The starting design is a 69-residue minibinder that lays its fourth strand alongside a strand of the bacterial tRNA threonylcarbamoyladenosine biosynthesis protein TsaE. All structures here are modeled, and every effect on binding is computed from them rather than measured.

Target sequence: MRNEKPLRTWERRTESPEQTQSLAERLGRLLQPGDVIALVGELGSGKTLFSQGLARGLEVPESFYITSPTFAIINEYPGRIPFYHLDLYRVDSAAEFSELGLEEILYGQGAVAIEWAERLGENLPGERLEVHLAFSDETSRSLIFHAFGANAKQRLTTLVVSYESADEKS

Starting binder: MREGFEVRAEKTTGNTSRALYMVPRGDKVYARLVTRILDPDLGRIYKFIRYYILTEEEAEELYEEFLRQ

A model of the two together, with the target as the first chain:
Amino acid sequence: MRNEKPLRTWERRTESPEQTQSLAERLGRLLQPGDVIALVGELGSGKTLFSQGLARGLEVPESFYITSPTFAIINEYPGRIPFYHLDLYRVDSAAEFSELGLEEILYGQGAVAIEWAERLGENLPGERLEVHLAFSDETSRSLIFHAFGANAKQRLTTLVVSYESADEKS
Amino acid sequence: MREGFEVRAEKTTGNTSRALYMVPRGDKVYARLVTRILDPDLGRIYKFIRYYILTEEEAEELYEEFLRQ
């Protein structure tokens, strides 16, 4: 990732895939046109699961729920706003980014979730929310949220407030 | 497969319409699969699009899979 400092950071531990997906769903309910979510983590760390949670929060119909797309680079889904799921694992050149029209997607009016976002390098939007997923133990994950730019900071702040309020009531 | 030509195929089954477009560019094939589903209860059409960058072999596999469905 780039040498930027985030405007806000938030760390959370989840103890199951269901908790990870539930947290992502909460974030998905908050996403607005133009929001970009960069998902960073090792294979199997939960990036696709998090993307599925985002899709649920964006009201993507269940019949379209994200599965593991072996060949697809971009999935464009209908939802509360258009939702783009990018998996850049196989993408390895700037020419391929241009041929896919990624600039229009990244700077458009949908919500965008990017798996393997580090492949974008200098093309990664400056305004974004990064979610770093790491194994904590066999069923647990450590999630670190980094907000870059004012809009991402606003989304993360709202998420934190909403999530902490729910914890107080439980 | 014909080199240099765009491949276009369409298939409609029930409430679902699928269209596959493939364009060779250099040693890659850029493909787009558009699925449209009519929701009979709401009378709305949902559009779902997948984009691919494929080798020729992978493009042939995707095309064959499209025809089987």

Binder I49 and Y51 pair through their backbones with target I73, I74 and E76. To one side, binder I37, Y46 and F48 gather around target F64; to the other, binder Y52, L54 and E58 meet target F71. Binder R25, K28, Y30 and I53 face the target helix carrying E96, E99 and L100.

The first step is K47R in the binder's fourth strand, and predicted binding is essentially unchanged. The lysine only grazes target E76, Y77 and P78, and the arginine does the same with the same charge. The starting design stays in place.

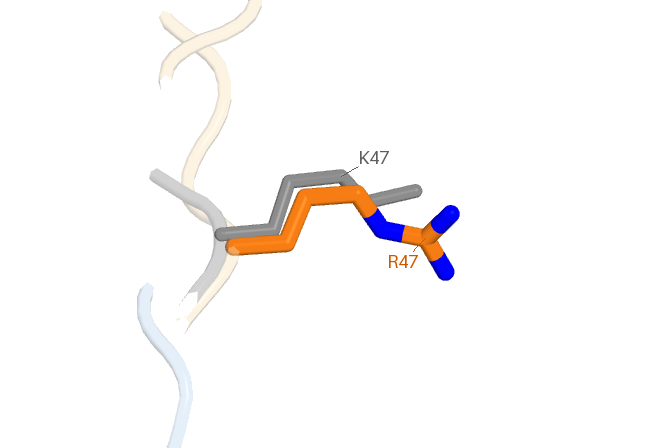
Binder change K47R, with the old side chain gray and the new one orange; target residues, blue in these close-ups, are too distant to appear here. Each close-up shows one of several predicted models, with close polar atoms joined by dashes; only those that persist from model to model count as bonds in the text.

Next, E61K reverses a charge on the binder's helix and leaves predicted affinity about where it was. The glutamate brushes target F71, while the lysine has no lasting contact, so that light touch seems to matter little. The change is not kept.

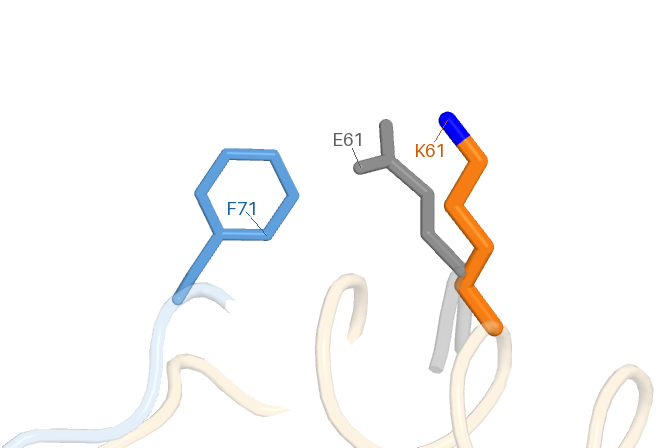
Binder change E61K beside target F71.

With P24Q, in the binder's second strand, predicted binding is again unchanged. Neither proline nor glutamine engages the target consistently, and the proline stays.

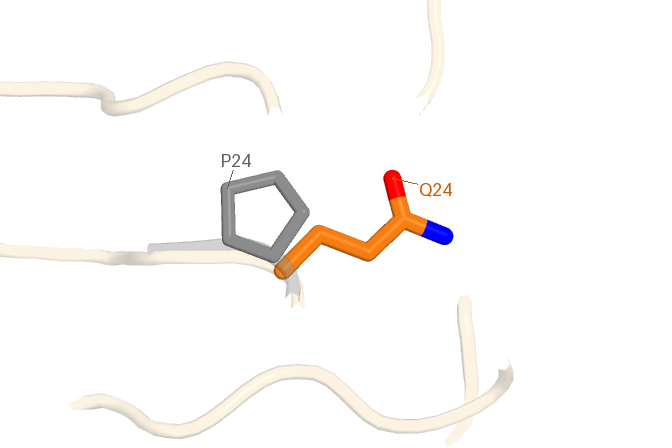
Binder change P24Q, with no target residue near enough to draw.

Y52R, in the pairing strand, is predicted to bind far more weakly. The tyrosine lies against target F71 and A72, whereas the arginine variant cannot be placed reliably on the target. A flexible, charged side chain is probably a poor substitute for a ring on this nonpolar patch. The tyrosine is retained.

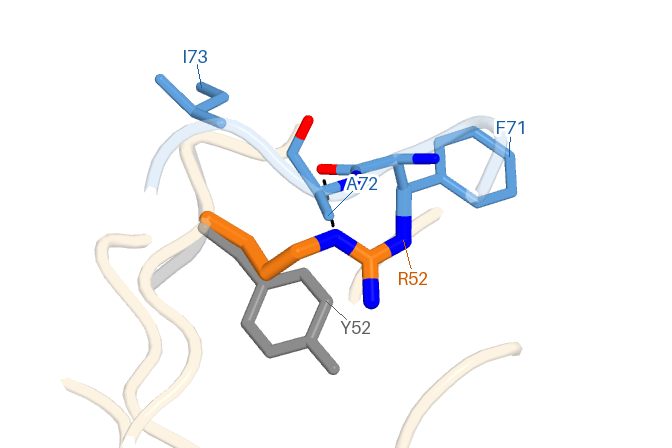
Binder change Y52R with target F71, A72 and I73.

Back on the binder's helix, E58Y makes no real difference to predicted affinity. The glutamate rests on target F71 and forms a salt bridge with target R90; the tyrosine keeps only the F71 contact. Either the bridge contributes little or the ring makes up for it. The change is set aside.

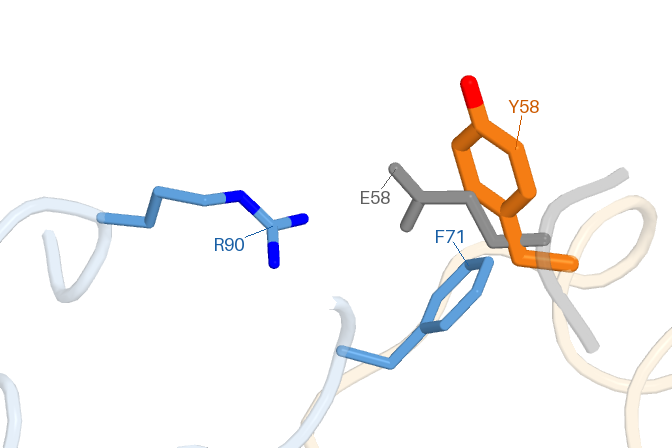
Binder change E58Y with target F71 and R90.

F48H comes next, and predicted binding is improved. The phenylalanine, in the fourth strand, sits against target F64, N75 and Y77. Histidine still contacts the aromatic F64 and Y77 but now hydrogen-bonds to N75. A flat ring with polar nitrogens plausibly suits a site that mixes aromatic rings with an amide. This becomes the best design so far.

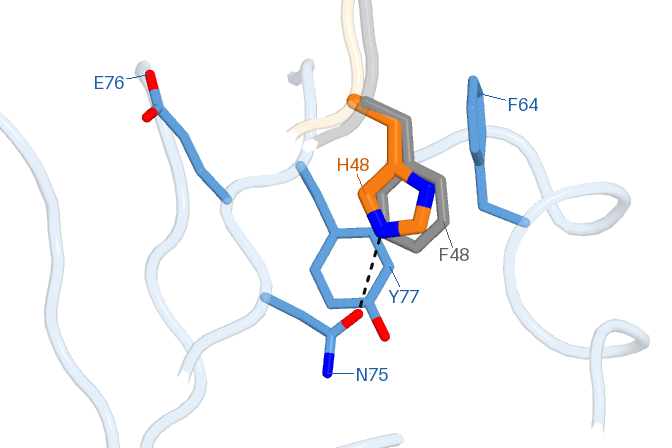
Binder change F48H among target F64, N75, E76 and Y77.

On that background, Y52F leaves predicted binding about the same. Phenylalanine covers target F71 and A72 as tyrosine does, suggesting that the ring matters more than the hydroxyl. The hydrogen bond from binder R50 to target N75 disappears without evident cost. The design keeps Y52.

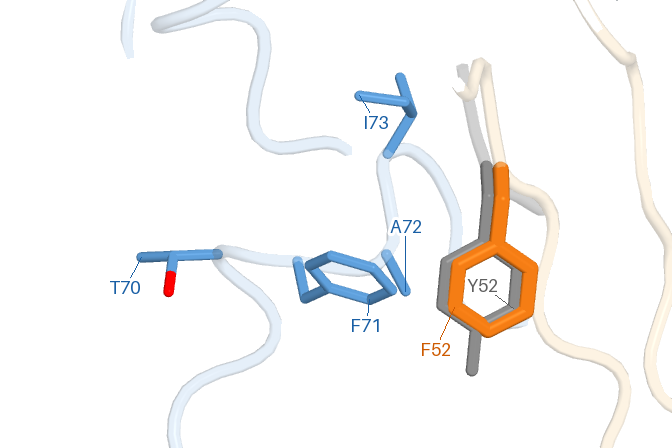
Binder change Y52F with target T70, F71, A72 and I73.

The same swap one position earlier, Y51F, lowers predicted affinity. Backbone pairing with target I73 and I74 survives, as does the packing against I74, but without the hydroxyl there is no hydrogen bond to target E76. That loss is the likely cause, and a new salt bridge from binder K28 to target D92 does not offset it. The change is dropped.

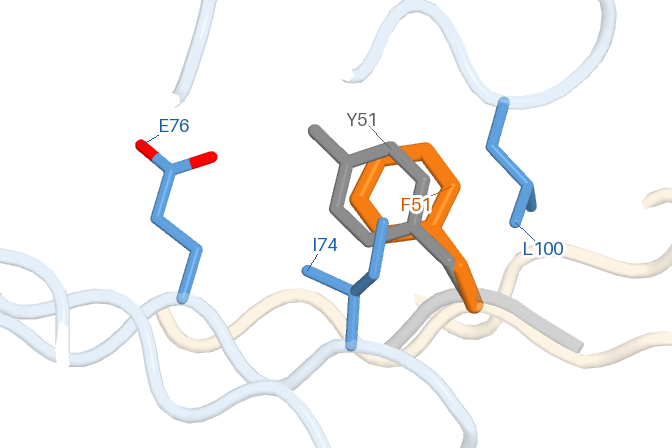
Binder change Y51F with target I74, E76 and L100.

With I53P, predicted binding is greatly reduced. Isoleucine fits against target I73, E96 and L100, while proline no longer reaches E96. The hydrogen bonds from binder H48 to target N75 and from binder Y51 to target E76 also vanish. Proline restricts the backbone and lacks an amide hydrogen, so it may distort the pairing strand well beyond its own position. Isoleucine stays.

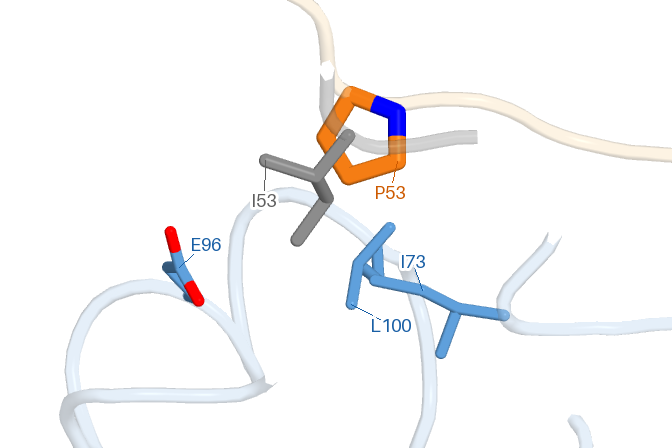
Binder change I53P with target I73, E96 and L100.

Y52R is now tried in the design carrying H48, and predicted affinity is again much lower. The ring's contacts with target F71 and A72 give way to a complex with no dependable arrangement. Given that phenylalanine is tolerated, the position appears to favor an aromatic side chain, and the arginine is discarded.

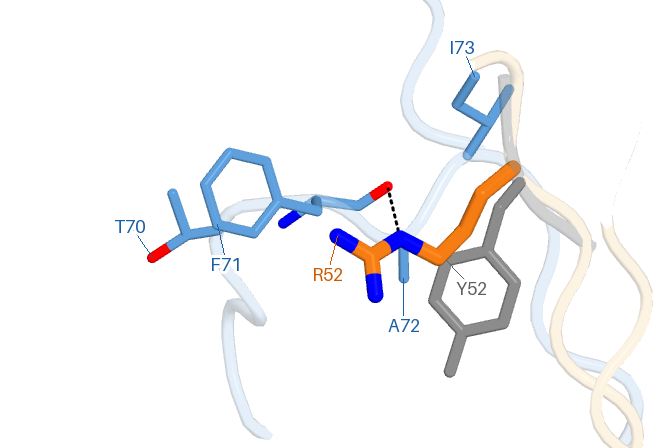
Binder change Y52R with target T70, F71, A72 and I73.

The combination M1R/I37T/L54Y is predicted to bind far more weakly. Beforehand, binder M1 has no stable contact, I37 in the third strand leans on target F64, and L54 in the fourth just reaches target F71. Afterward the binder's placement is too uncertain to read contacts from. No single change can be blamed, and none is carried forward.

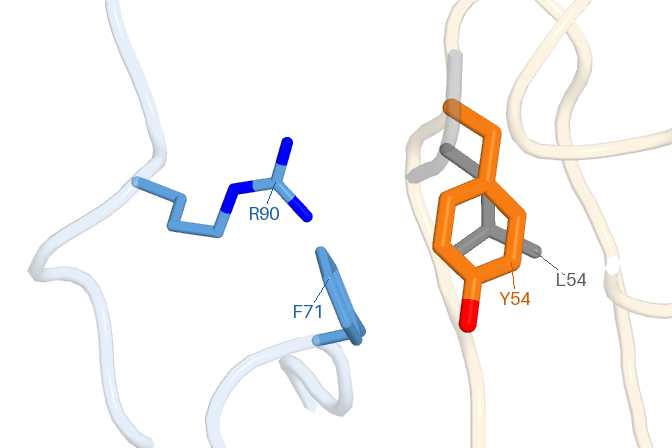
Binder change L54Y, from M1R/I37T/L54Y, with target F71 and R90.

R50W, in the middle of the pairing strand, sharply reduces predicted binding. Arginine lies on target A72 and hydrogen-bonds to target N75. Tryptophan does both and spreads onto target T67 and P69, yet binder H48 loses its own bond to N75. The bulky indole may disturb that neighboring interaction, so touching more of the target need not help. The change is rejected.

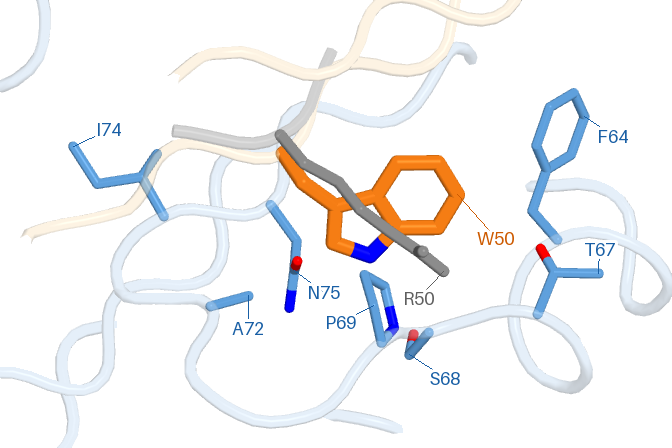
Binder change R50W with nearby target residues, including T67, P69, A72 and N75.

At the binder's N-terminus, M1F gives higher predicted affinity. Neither methionine nor phenylalanine holds a steady contact with the target, so the contacts do not explain the gain. The best design so far now carries M1F/F48H.

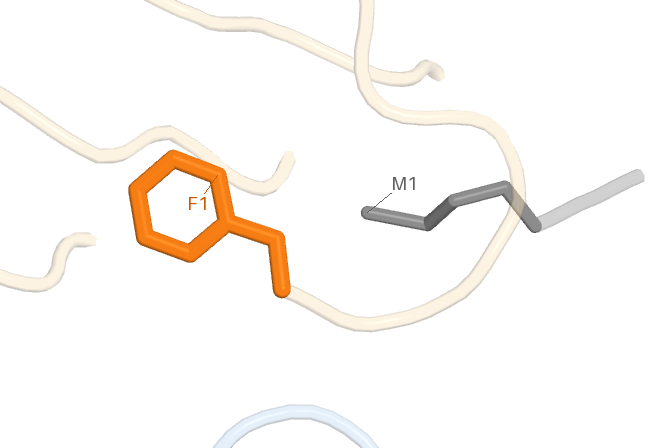
Binder change M1F, with the old binder laid onto the new pose and no target residue close enough to draw.

Adding T35I/I37L/L67K reduces predicted binding. Binder positions 35, in the third strand, and 67, in the helix, have no regular target contact before or after, and leucine 37 meets target F64 as isoleucine does. The contacts offer no explanation; an effect on the binder's own fold is possible, but cannot be assigned to any one change. All three are left behind.

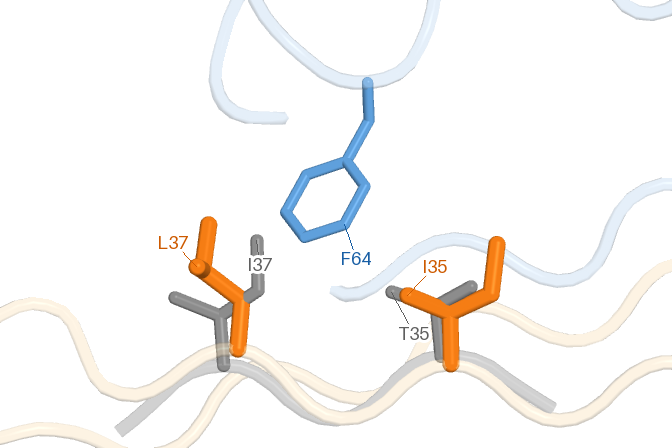
Binder changes I37L and T35I with target F64.

For Y30W, in the third strand, predicted affinity is far lower. Tyrosine rests against target E99, and tryptophan extends over E96 and L100 as well. Elsewhere, binder F1 comes to lie on target L100, and binder I53 gains a backbone hydrogen bond to target R90. The added contacts may reflect a larger ring pushing the binder into a less favorable seat against the target helix. Tyrosine is kept.

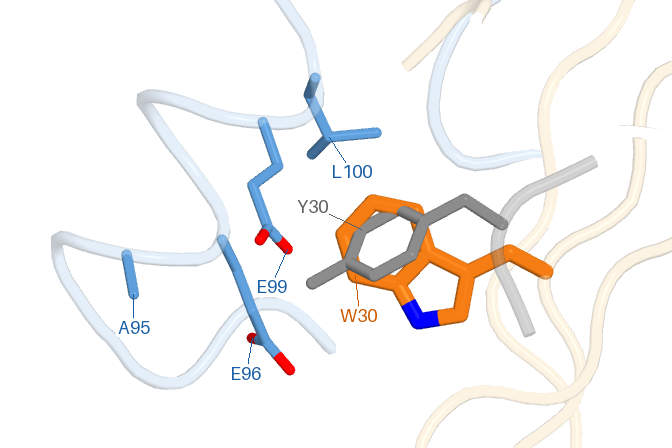
Binder change Y30W with target A95, E96, E99 and L100.

Y30W/T35I/F66V is also predicted to bind much more weakly. The tryptophan again spans target E96, E99 and L100, binder I35 now skims target F64, and binder helix position 66 remains disengaged. Binder Y51 loses its side-chain hydrogen bond to target E76. Since Y30W alone is so costly, it is the likeliest cause, though the other changes may contribute. The set is not adopted.

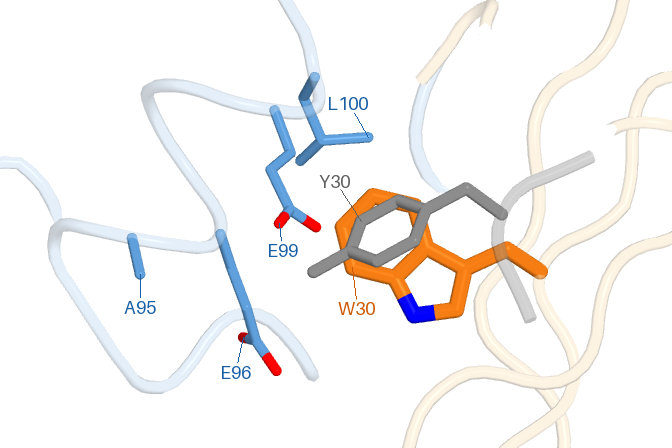
Binder change Y30W, from Y30W/T35I/F66V, with target A95, E96, E99 and L100.

With I37L/R44K/R50Q, the binder is predicted to bind more tightly. Binder position 37 gives up its contact with target F64, and position 44, in the fourth strand, has no persistent contact either way. Binder R50, which at this stage simply lies on target A72, becomes a glutamine that lightly touches target A72, I74 and N75. A smaller, neutral residue may fit more easily there, consistent with the poor showing of tryptophan. Still, the contacts do not clearly account for the gain, and no change is isolated. All three are kept.

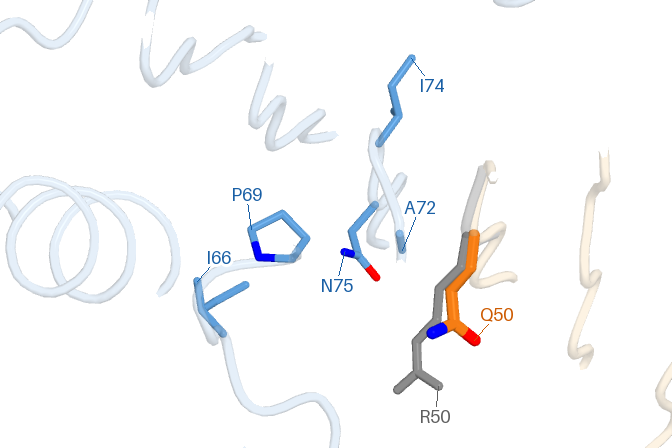
Binder change R50Q, from I37L/R44K/R50Q, with target I66, P69, A72, I74 and N75.

The best design overall is therefore M1F/I37L/R44K/F48H/R50Q. Its predicted affinity is far higher than that of the starting design, and its interface is modeled with confidence.

Final binder: FREGFEVRAEKTTGNTSRALYMVPRGDKVYARLVTRLLDPDLGKIYKHIQYYILTEEEAEELYEEFLRQ

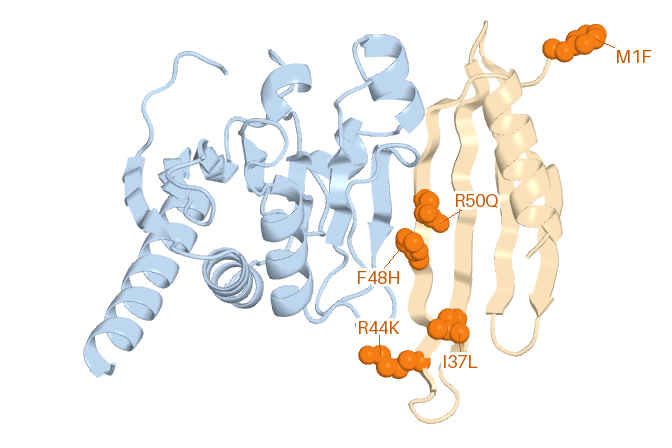
The final complex, with the target pale blue, the binder pale orange and the side chains that differ from the start as orange spheres.

For this target, the predictions favor a regular binder strand whose positions 49 and 51 pair with the backbone of target I73, I74 and E76. Along that strand they prefer histidine at 48, lying against target F64 and Y77 while bonding to N75. Position 51 is best as tyrosine, whose hydroxyl reaches target E76 while its ring meets I74, L100 and I105. Position 52 takes tyrosine or phenylalanine over target F71 and A72, and a hydrophobic, strand-friendly isoleucine at 53 sits against target I73, E96 and L100.

Around this core, binder Y46 covers target P61, F64 and P78, and binder Y30 rests on target E99. Binder R25 and K28 form salt bridges with target E99 and E96 respectively, although no step tests those charges. Phenylalanine at binder position 1 is favored for reasons that remain unclear, and glutamine at 50 only as part of a group. The predictions argue against arginine at 52, proline at 53, tryptophan at 30 or 50, and removing the hydroxyl at 51. They favor keeping the polar bonds to target N75 and E76 over adding bulk to cover more surface.